Nanobody design against the sulfur carrier protein CysO

The target is the sulfur carrier protein CysO from Planctomycetia.

Target sequence: MNLVIPTALRKHCDGRKQIELTASTVGDALEGIAKDYPELHAALIGPDGDVASHINLFVNDQNVRDLSGLQTVAGERDELLIVSALAGG

Starting nanobody, numbered sequentially along the chain: QVQLQESGGGLVQAGGSLRLSCAASGSLSEIITMGWYRQAPGKQREFVAISHYDRPLYAGSVKGRFTISRDNAKNTVYLQMNSLEPEDTAVYYCNVEDDDGNYWGQGTQVTVSA

A model of the two together, with the target as the first chain:
């Protein structure tokens, strides 16, 4: 599956716009980035192991919070879009 | 520099409607997303809706009530908010993401009274 990185988080993955991952669930895909990009993983996954409260993940056009969360099934041709609401202003 | 001009907020009774507008200008590169986030007092800023290129995506709490649309010729995004509830009360922030950066408006207050 293809992880699409918003501009604000690219500093955590060497400026990459996309990361190709091999996994069968959203959660396994995000665990796959923890080794190479620990700061990106920490931005996406809160301390309780759930998606951070201001992060939304979409498998194609569906928010995983409306599906099975991190256990949502996704294949090699699926897109995982990260949408981040940054506090501040 | 990039400037965002928000408009359309205000006070409305529950069940009412408002339409927000946000026009982006300045030195933008390829626009990836345009959209809306909101922040209620004492809460964190939360996602409401974006247009990722031309694909609309919504938070579950507003799906079916809010409609995002985008005029690419004017670099303008709109949020049509119908069936408003007191829980929709917040400052609504426009957000634009291009290849180079992420830009935020100053916010517009939306207040929904019972």
């Amino acid at each position: 599956m293809n992880l699409v990185i918003p501009t604000a988080l690219r500093k955590h993955c060497d400026g990459r716009k996309q990361i190709e991952l091999t996994a069968s669930t959203v959660g396994d895909a995000l665990e796959g980035i923890a080794k190479d990009y620990p700061e990106l993983h920490a931005a996406l996954i809160g301390p309780d192991g759930d998606v951070a409260s201001h992060i939304n993940l979409f498998v194609n056009d569906q928010n995983v919070r409306d599906l099975s969360g991190l256990q949502t099934v996704a294949g090699e041709r699926d897109e995982l879009l990260i949408v981040s609401a940054l506090a501040g202003g | 520099q990039v400037q965002l001009q928000e408009s359309g907020g205000g006070l409305v009774q529950a069940g009412g409607s408002l339409r927000l507008s946000c026009a982006a200008s300045g030195s933008l590169s390829e626009i990836i997303t345009m959209g809306w986030y909101r922040q209620a007092p004492g809460k964190q800023r939360e996602f409401v809706a974006i247009s990722h290129y031309d694909r609309p995506l919504y938070a579950g709490s507003v799906k079916g009530r809010f409609t995002i649309s985008r005029d690419n010729a004017k670099n303008t995004v709109y949020l049509q908010m119908n069936s408003l509830e007191p829980e929709d009360t917040a400052v609504y922030y426009c957000n634009v993401e291009d290849d180079d950066g992420n830009y935020w408006g100053q916010g517009t207050q939306v207040t929904v009274s019972a």

Every structure and outcome here comes from a prediction model, and none has been tested experimentally.

Trial 1 makes Y58N in the binder's CDR2 and D99Q in its CDR3. Y58 grazes target F58, and D99 forms a salt bridge with target K17. The variant scores level with the starting design, which remains the incumbent. N58 lies near target D66, and Q99 hydrogen bonds to target R10. That bond, along with new contacts to target D61 and D66, may offset the lost salt bridge.

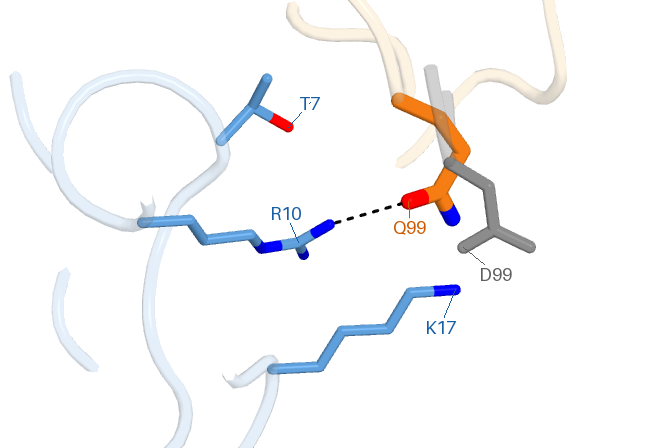
D99Q beside target T7, R10 and K17, with the old side chain in gray, the new one in orange and target residues in blue. Here and below, any dashes link polar atoms that lie close in one sampled model; a bond that most other predictions lack is treated as absent in the text.

Trial 2 pairs L57V in CDR2 with E97H in CDR3. L57 rests against target F58 and D61, while E97 packs on target P6 and T7 and hydrogen bonds to the side chain and backbone of T7. The variant scores far below the incumbent. The model cannot place it reliably. Valine has less reach than leucine and histidine lacks the carboxylate, so either could be responsible.

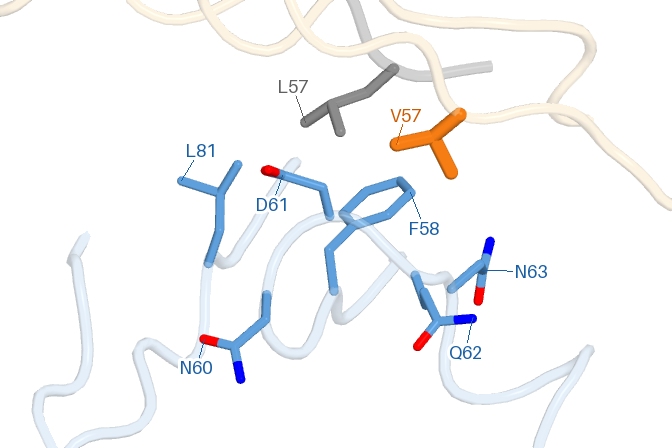
L57V with target F58, N60, D61 and L81.

Trial 3 tries E97L and D100S, replacing the binder's hydrogen bonding partner for target T7 and an aspartate that only brushes T7. The modelled interaction gets weaker. Neither new residue keeps a steady contact, and the nanobody shifts, gaining contacts around target N56, F58 and D66 but losing hydrogen bonds to S53 and T7. Leucine's side chain cannot accept hydrogen bonds, which probably loosens CDR3.

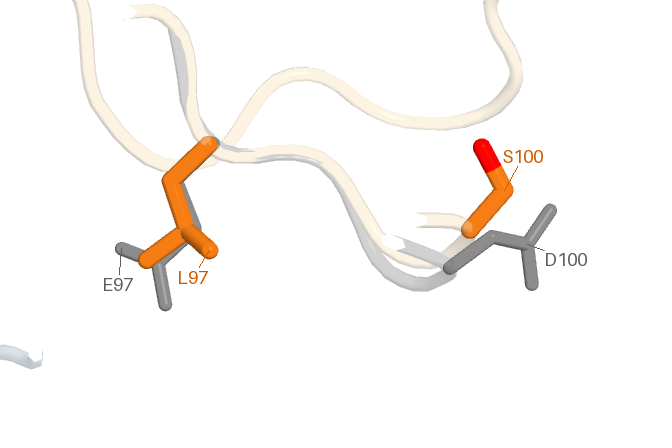
E97L and D100S, with the old binder laid onto the new pose and no target residue near enough to draw.

Trial 4 combines R55N with E97N. Binder R55, in CDR2, forms salt bridges with target D61 and E79 and a hydrogen bond to the N60 backbone, while E97 holds target T7. This design is expected to be a much weaker binder. No reliable pose emerges. Charges disappear from two separate patches, and their effects cannot be told apart here.

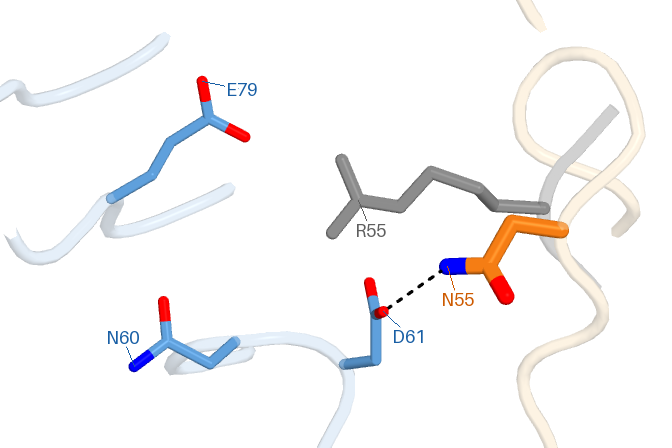
R55N with target N60, D61 and E79.

Trial 5 introduces E97F and D99K, at the CDR3 residues that engage target T7 and K17. The modelled interaction weakens sharply. The binder's placement is uncertain, but a plausible cause is that phenylalanine cannot supply the bonds to T7, while lysine brings positive charge toward target R10 and K17.

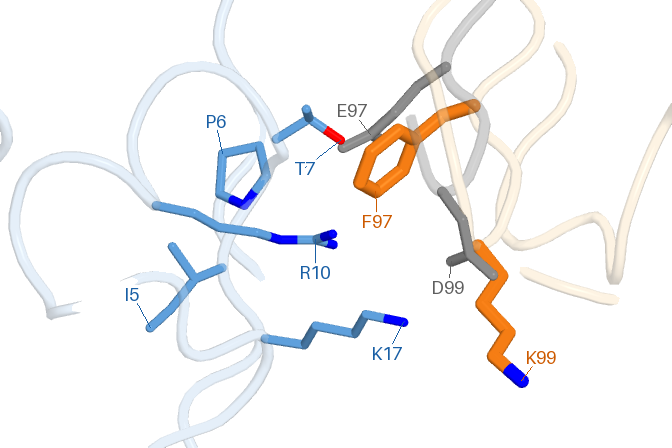
E97F and D99K with target P6, T7, R10 and K17.

Trial 6 makes I50V and L57E in CDR2, where I50 skims target V83 and L57 lies on target F58 and D61. It scores below the incumbent. V50 packs on V83, and E57 keeps leucine's contacts and adds target L81, but its negative charge sits close to D61. Repulsion is the likely cost. The hydrogen bonds from binder Q44 to target S53 and from binder R55 to target N60 also go.

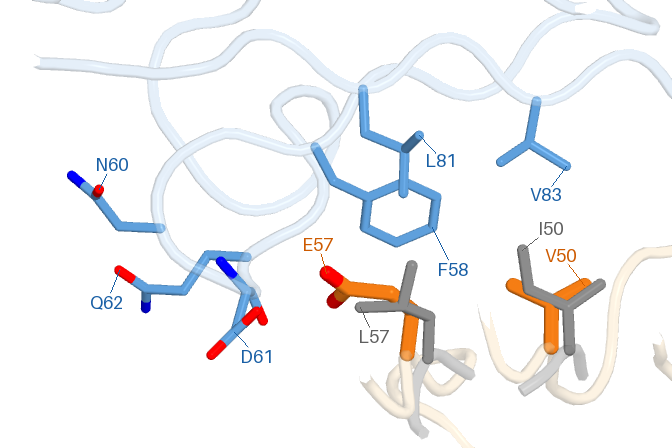
L57E and I50V with target F58, D61, L81 and V83.

Trial 7 brings together R55Y and E97H, replacing the binder's links to target N60, D61 and E79 and to target P6 and T7. Predicted binding is much weaker. Again there is no dependable pose. Every variant so far that removes the acid at binder position 97 has fallen behind, whatever its companion change, which casts suspicion on that position.

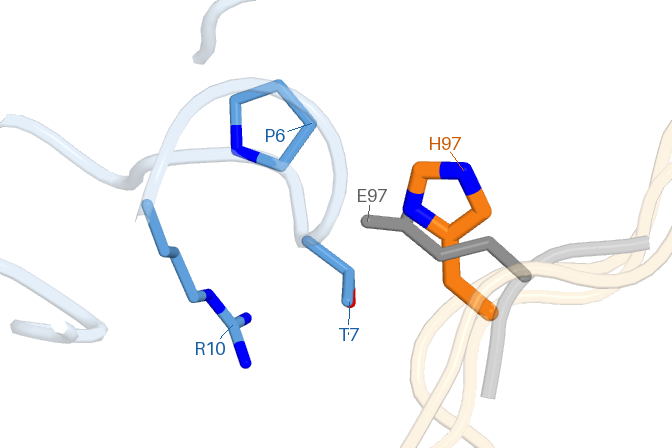
E97H with target P6, T7 and R10.

Trial 8 tests L28I in CDR1 and D100E in CDR3. L28 has no lasting contact with the target, and D100 just reaches target T7. The modelled interaction is essentially unchanged, and the incumbent stays. Both replacements remain as peripheral as the originals, which probably explains the tolerance. Binder Q44 loses its bond to target S53 at no evident cost.

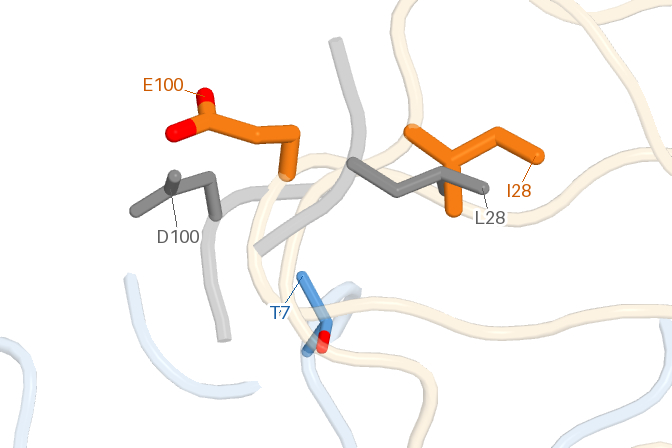
D100E and L28I, with target T7.

Trial 9 combines H52R with D100E. Binder H52, in CDR2, packs against target L81, and D100 is at the fringe of target T7. The variant scores about even with the incumbent and is not kept. R52 retains L81 and adds a salt bridge to target E79, while E100 has no steady contact. Binder E97 gains a salt bridge to target R10, but CDR3 loses its packing on P6 and a backbone bond to T7, so gains and losses may cancel.

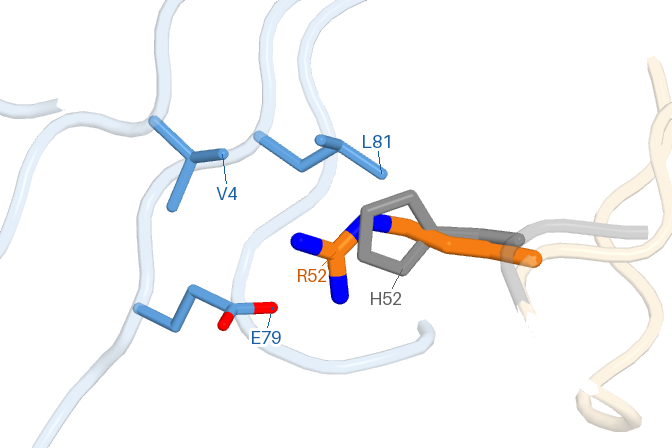
H52R with target V4, E79 and L81.

Trial 10 makes R55L and D99N, at binder residues that form salt bridges with target D61 and E79 and with target K17, respectively. Predicted binding holds about steady, and the incumbent stands. L55 packs on D61, and N99 lightly touches target T7, R10 and K17. These salt bridges appear dispensable in this design, which points further toward position 97 as the trouble in trials 4 and 7.

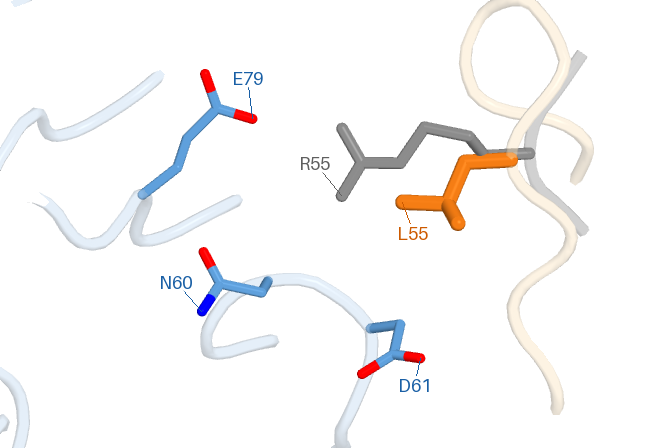
R55L with target N60, D61 and E79.

Trial 11 introduces L57R and A59V in CDR2. L57 packs on target F58 and D61, and A59 makes no regular contact. The modelled interaction gets much stronger, and this design becomes the incumbent. R57 keeps that packing, extends it to target L81, forms salt bridges with D61 and E79, and takes over the bond to the N60 backbone from binder R55. V59 only grazes target N63. The changes are not tested separately, but arginine is the likelier source: its long chain covers the hydrophobic patch and its charge complements the acids, where glutamate would be repelled.

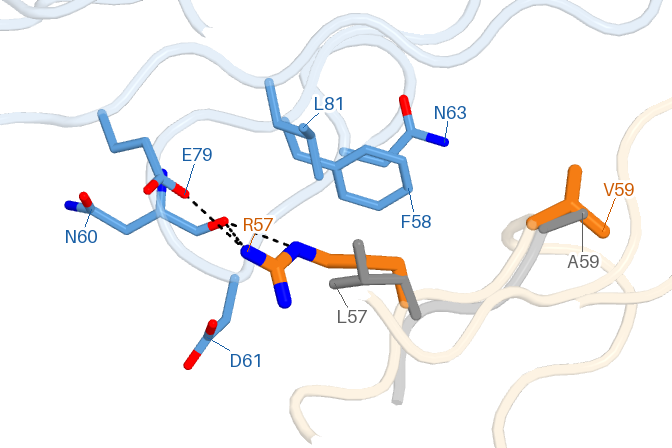
L57R and A59V with target F58, N60, D61, N63, E79 and L81.

Trial 12 tries R55I and D99N. In the new incumbent, R55 pairs with target E79 and D99 with target K17. The result is expected to be a weaker binder. I55 makes no steady contact, and N99 only skirts target R10 and K17. The lost salt bridges may matter here, although a similar pair of changes was tolerated in trial 10. Isoleucine's branched shape or the altered CDR2 could account for the difference.

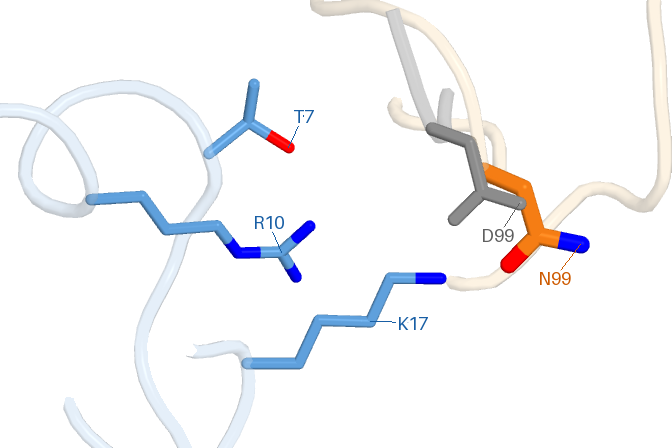
D99N with target T7, R10 and K17.

Trial 13 pairs H52R with G101A in CDR3. H52 sits on target L81, and G101 is in glancing contact with target T7. The variant scores above the incumbent and replaces it. R52 packs on L81, this time without a salt bridge, and A101 remains marginal. Binder D99 gains a backbone hydrogen bond to target R10, while some contact with P6, T7 and D61 is lost. These contacts do not clearly explain the gain.

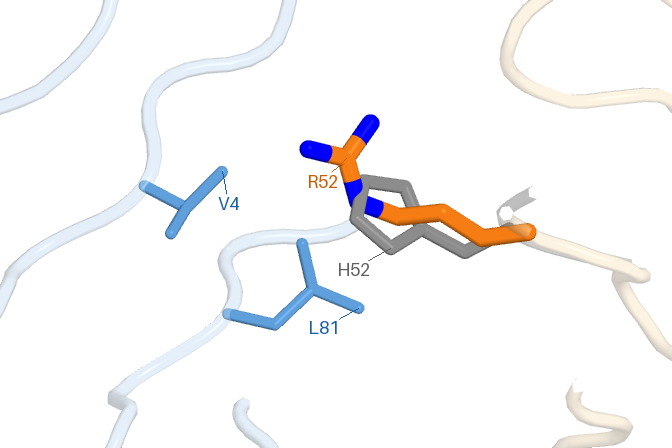
H52R with target V4 and L81.

Trial 14 makes Y58W and D99L. Binder Y58 brushes target F58 and N63, while D99 has the backbone bond to target R10 and the salt bridge to K17. The modelled interaction becomes weaker. W58 adds no contact, and L99 loses both of aspartate's interactions, merely grazing T7 and R10. A hydrophobic side chain probably suits this basic patch less well than the polar ones tolerated in earlier designs.

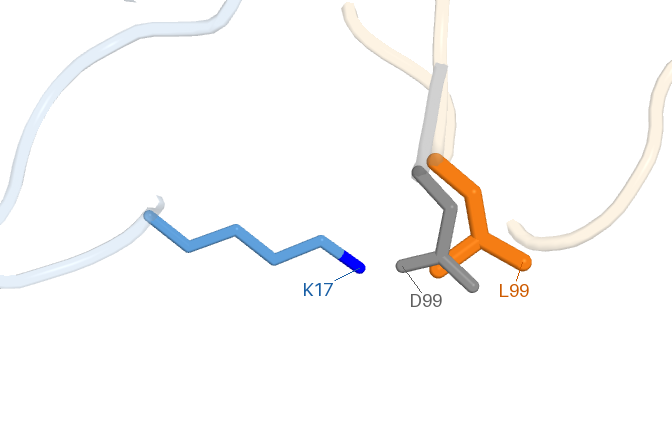
D99L with target K17.

Trial 15 tests D98T and D100E, at two CDR3 aspartates that lightly touch target T7. It scores on a par with the incumbent, and neither change is kept. T98 makes a backbone hydrogen bond to T7, and E100 stays at the edge. Binder E97 regains its packing on target P6, and the salt bridge to target R10 passes from E97 to D99. The loop seems to rearrange its contacts without net benefit.

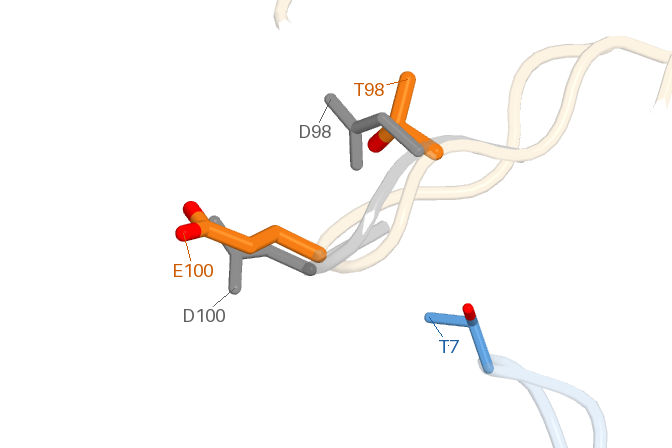
D98T and D100E with target T7.

Trial 16 combines D98E with the reversion A101G, again at binder positions that scarcely reach target T7. Predicted binding is much the same, so the incumbent keeps D98 and A101. Both new residues remain peripheral, and binder N102 comes to rest on T7. Losing the alanine at no apparent cost hints that R52 mattered more in trial 13, though D98E clouds the comparison and H52R brought no net gain in trial 9.

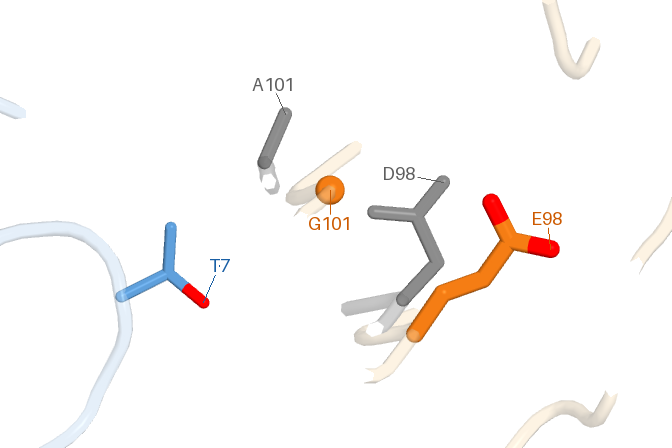
D98E and A101G with target T7.

Trial 17 makes E97D and D100E. E97 hydrogen bonds to the side chain and backbone of target T7 and forms a salt bridge with R10, while D100 grazes T7. The design is expected to be a stronger binder and becomes the incumbent. D97 keeps the bonds to T7 but gives up the salt bridge, and E100 is still marginal. Elsewhere, binder T33 and Y37 reach target G89, and binder R45 bonds to the backbone of target A85. The shorter acid may let the target's C-terminal tail settle against the nanobody. E97D is the likelier contributor, since earlier variants with D100E showed no gain, but it is not tested alone.

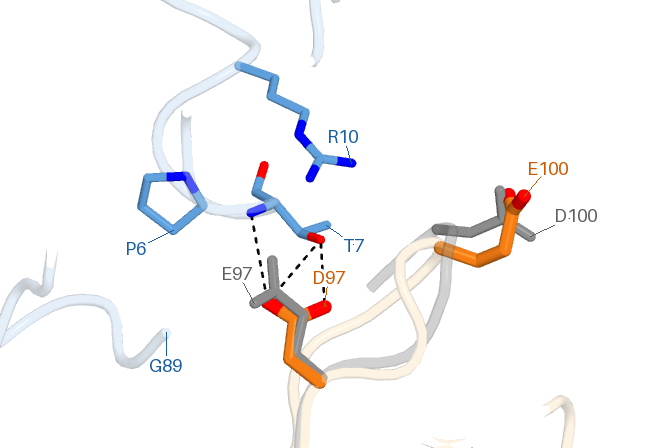
E97D and D100E with target P6, T7, R10 and G89.

The best design is that of trial 17, carrying H52R, L57R, A59V, E97D, D100E and G101A. It scores far above the starting nanobody, and its interface is predicted with confidence.

Final sequence: QVQLQESGGGLVQAGGSLRLSCAASGSLSEIITMGWYRQAPGKQREFVAISRYDRPRYVGSVKGRFTISRDNAKNTVYLQMNSLEPEDTAVYYCNVDDDEANYWGQGTQVTVSA

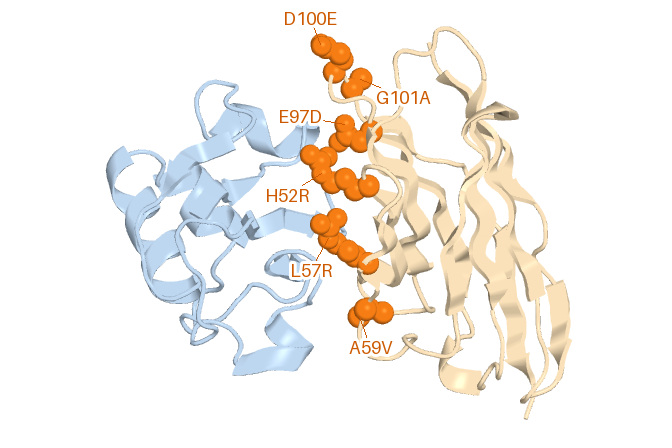
The final complex, with the target in pale blue, the binder in pale orange and the side chains that differ from the start as orange spheres.

The predictions favor a binder that puts positive charge against the target's acidic D61 and E79, and negative charge near its T7, R10 and K17. Arginine at binder position 57 looks most valuable, as it also covers target F58 and L81, with R52 packing on L81 and R55 pairing with D61 alongside it. Position 97 appears to need a carboxylate that hydrogen bonds to T7, with aspartate apparently preferable to glutamate. Aspartate at 99 suits R10 and K17, although neutral amides are sometimes tolerated.

The modelled interface also rests on residues that are never varied. Binder F47 and Y37 supply aromatic packing across target N56, F58, V83 and A85, while T33, Y37, R45, N95 and W104 hold the target's tail through packing and hydrogen bonds to its backbone. Binder positions 28, 98, 100 and 101 seem to accept modest changes. The predictions argue against an acid at 57, lysine or leucine at 99 and, most consistently, the loss of the acid at 97.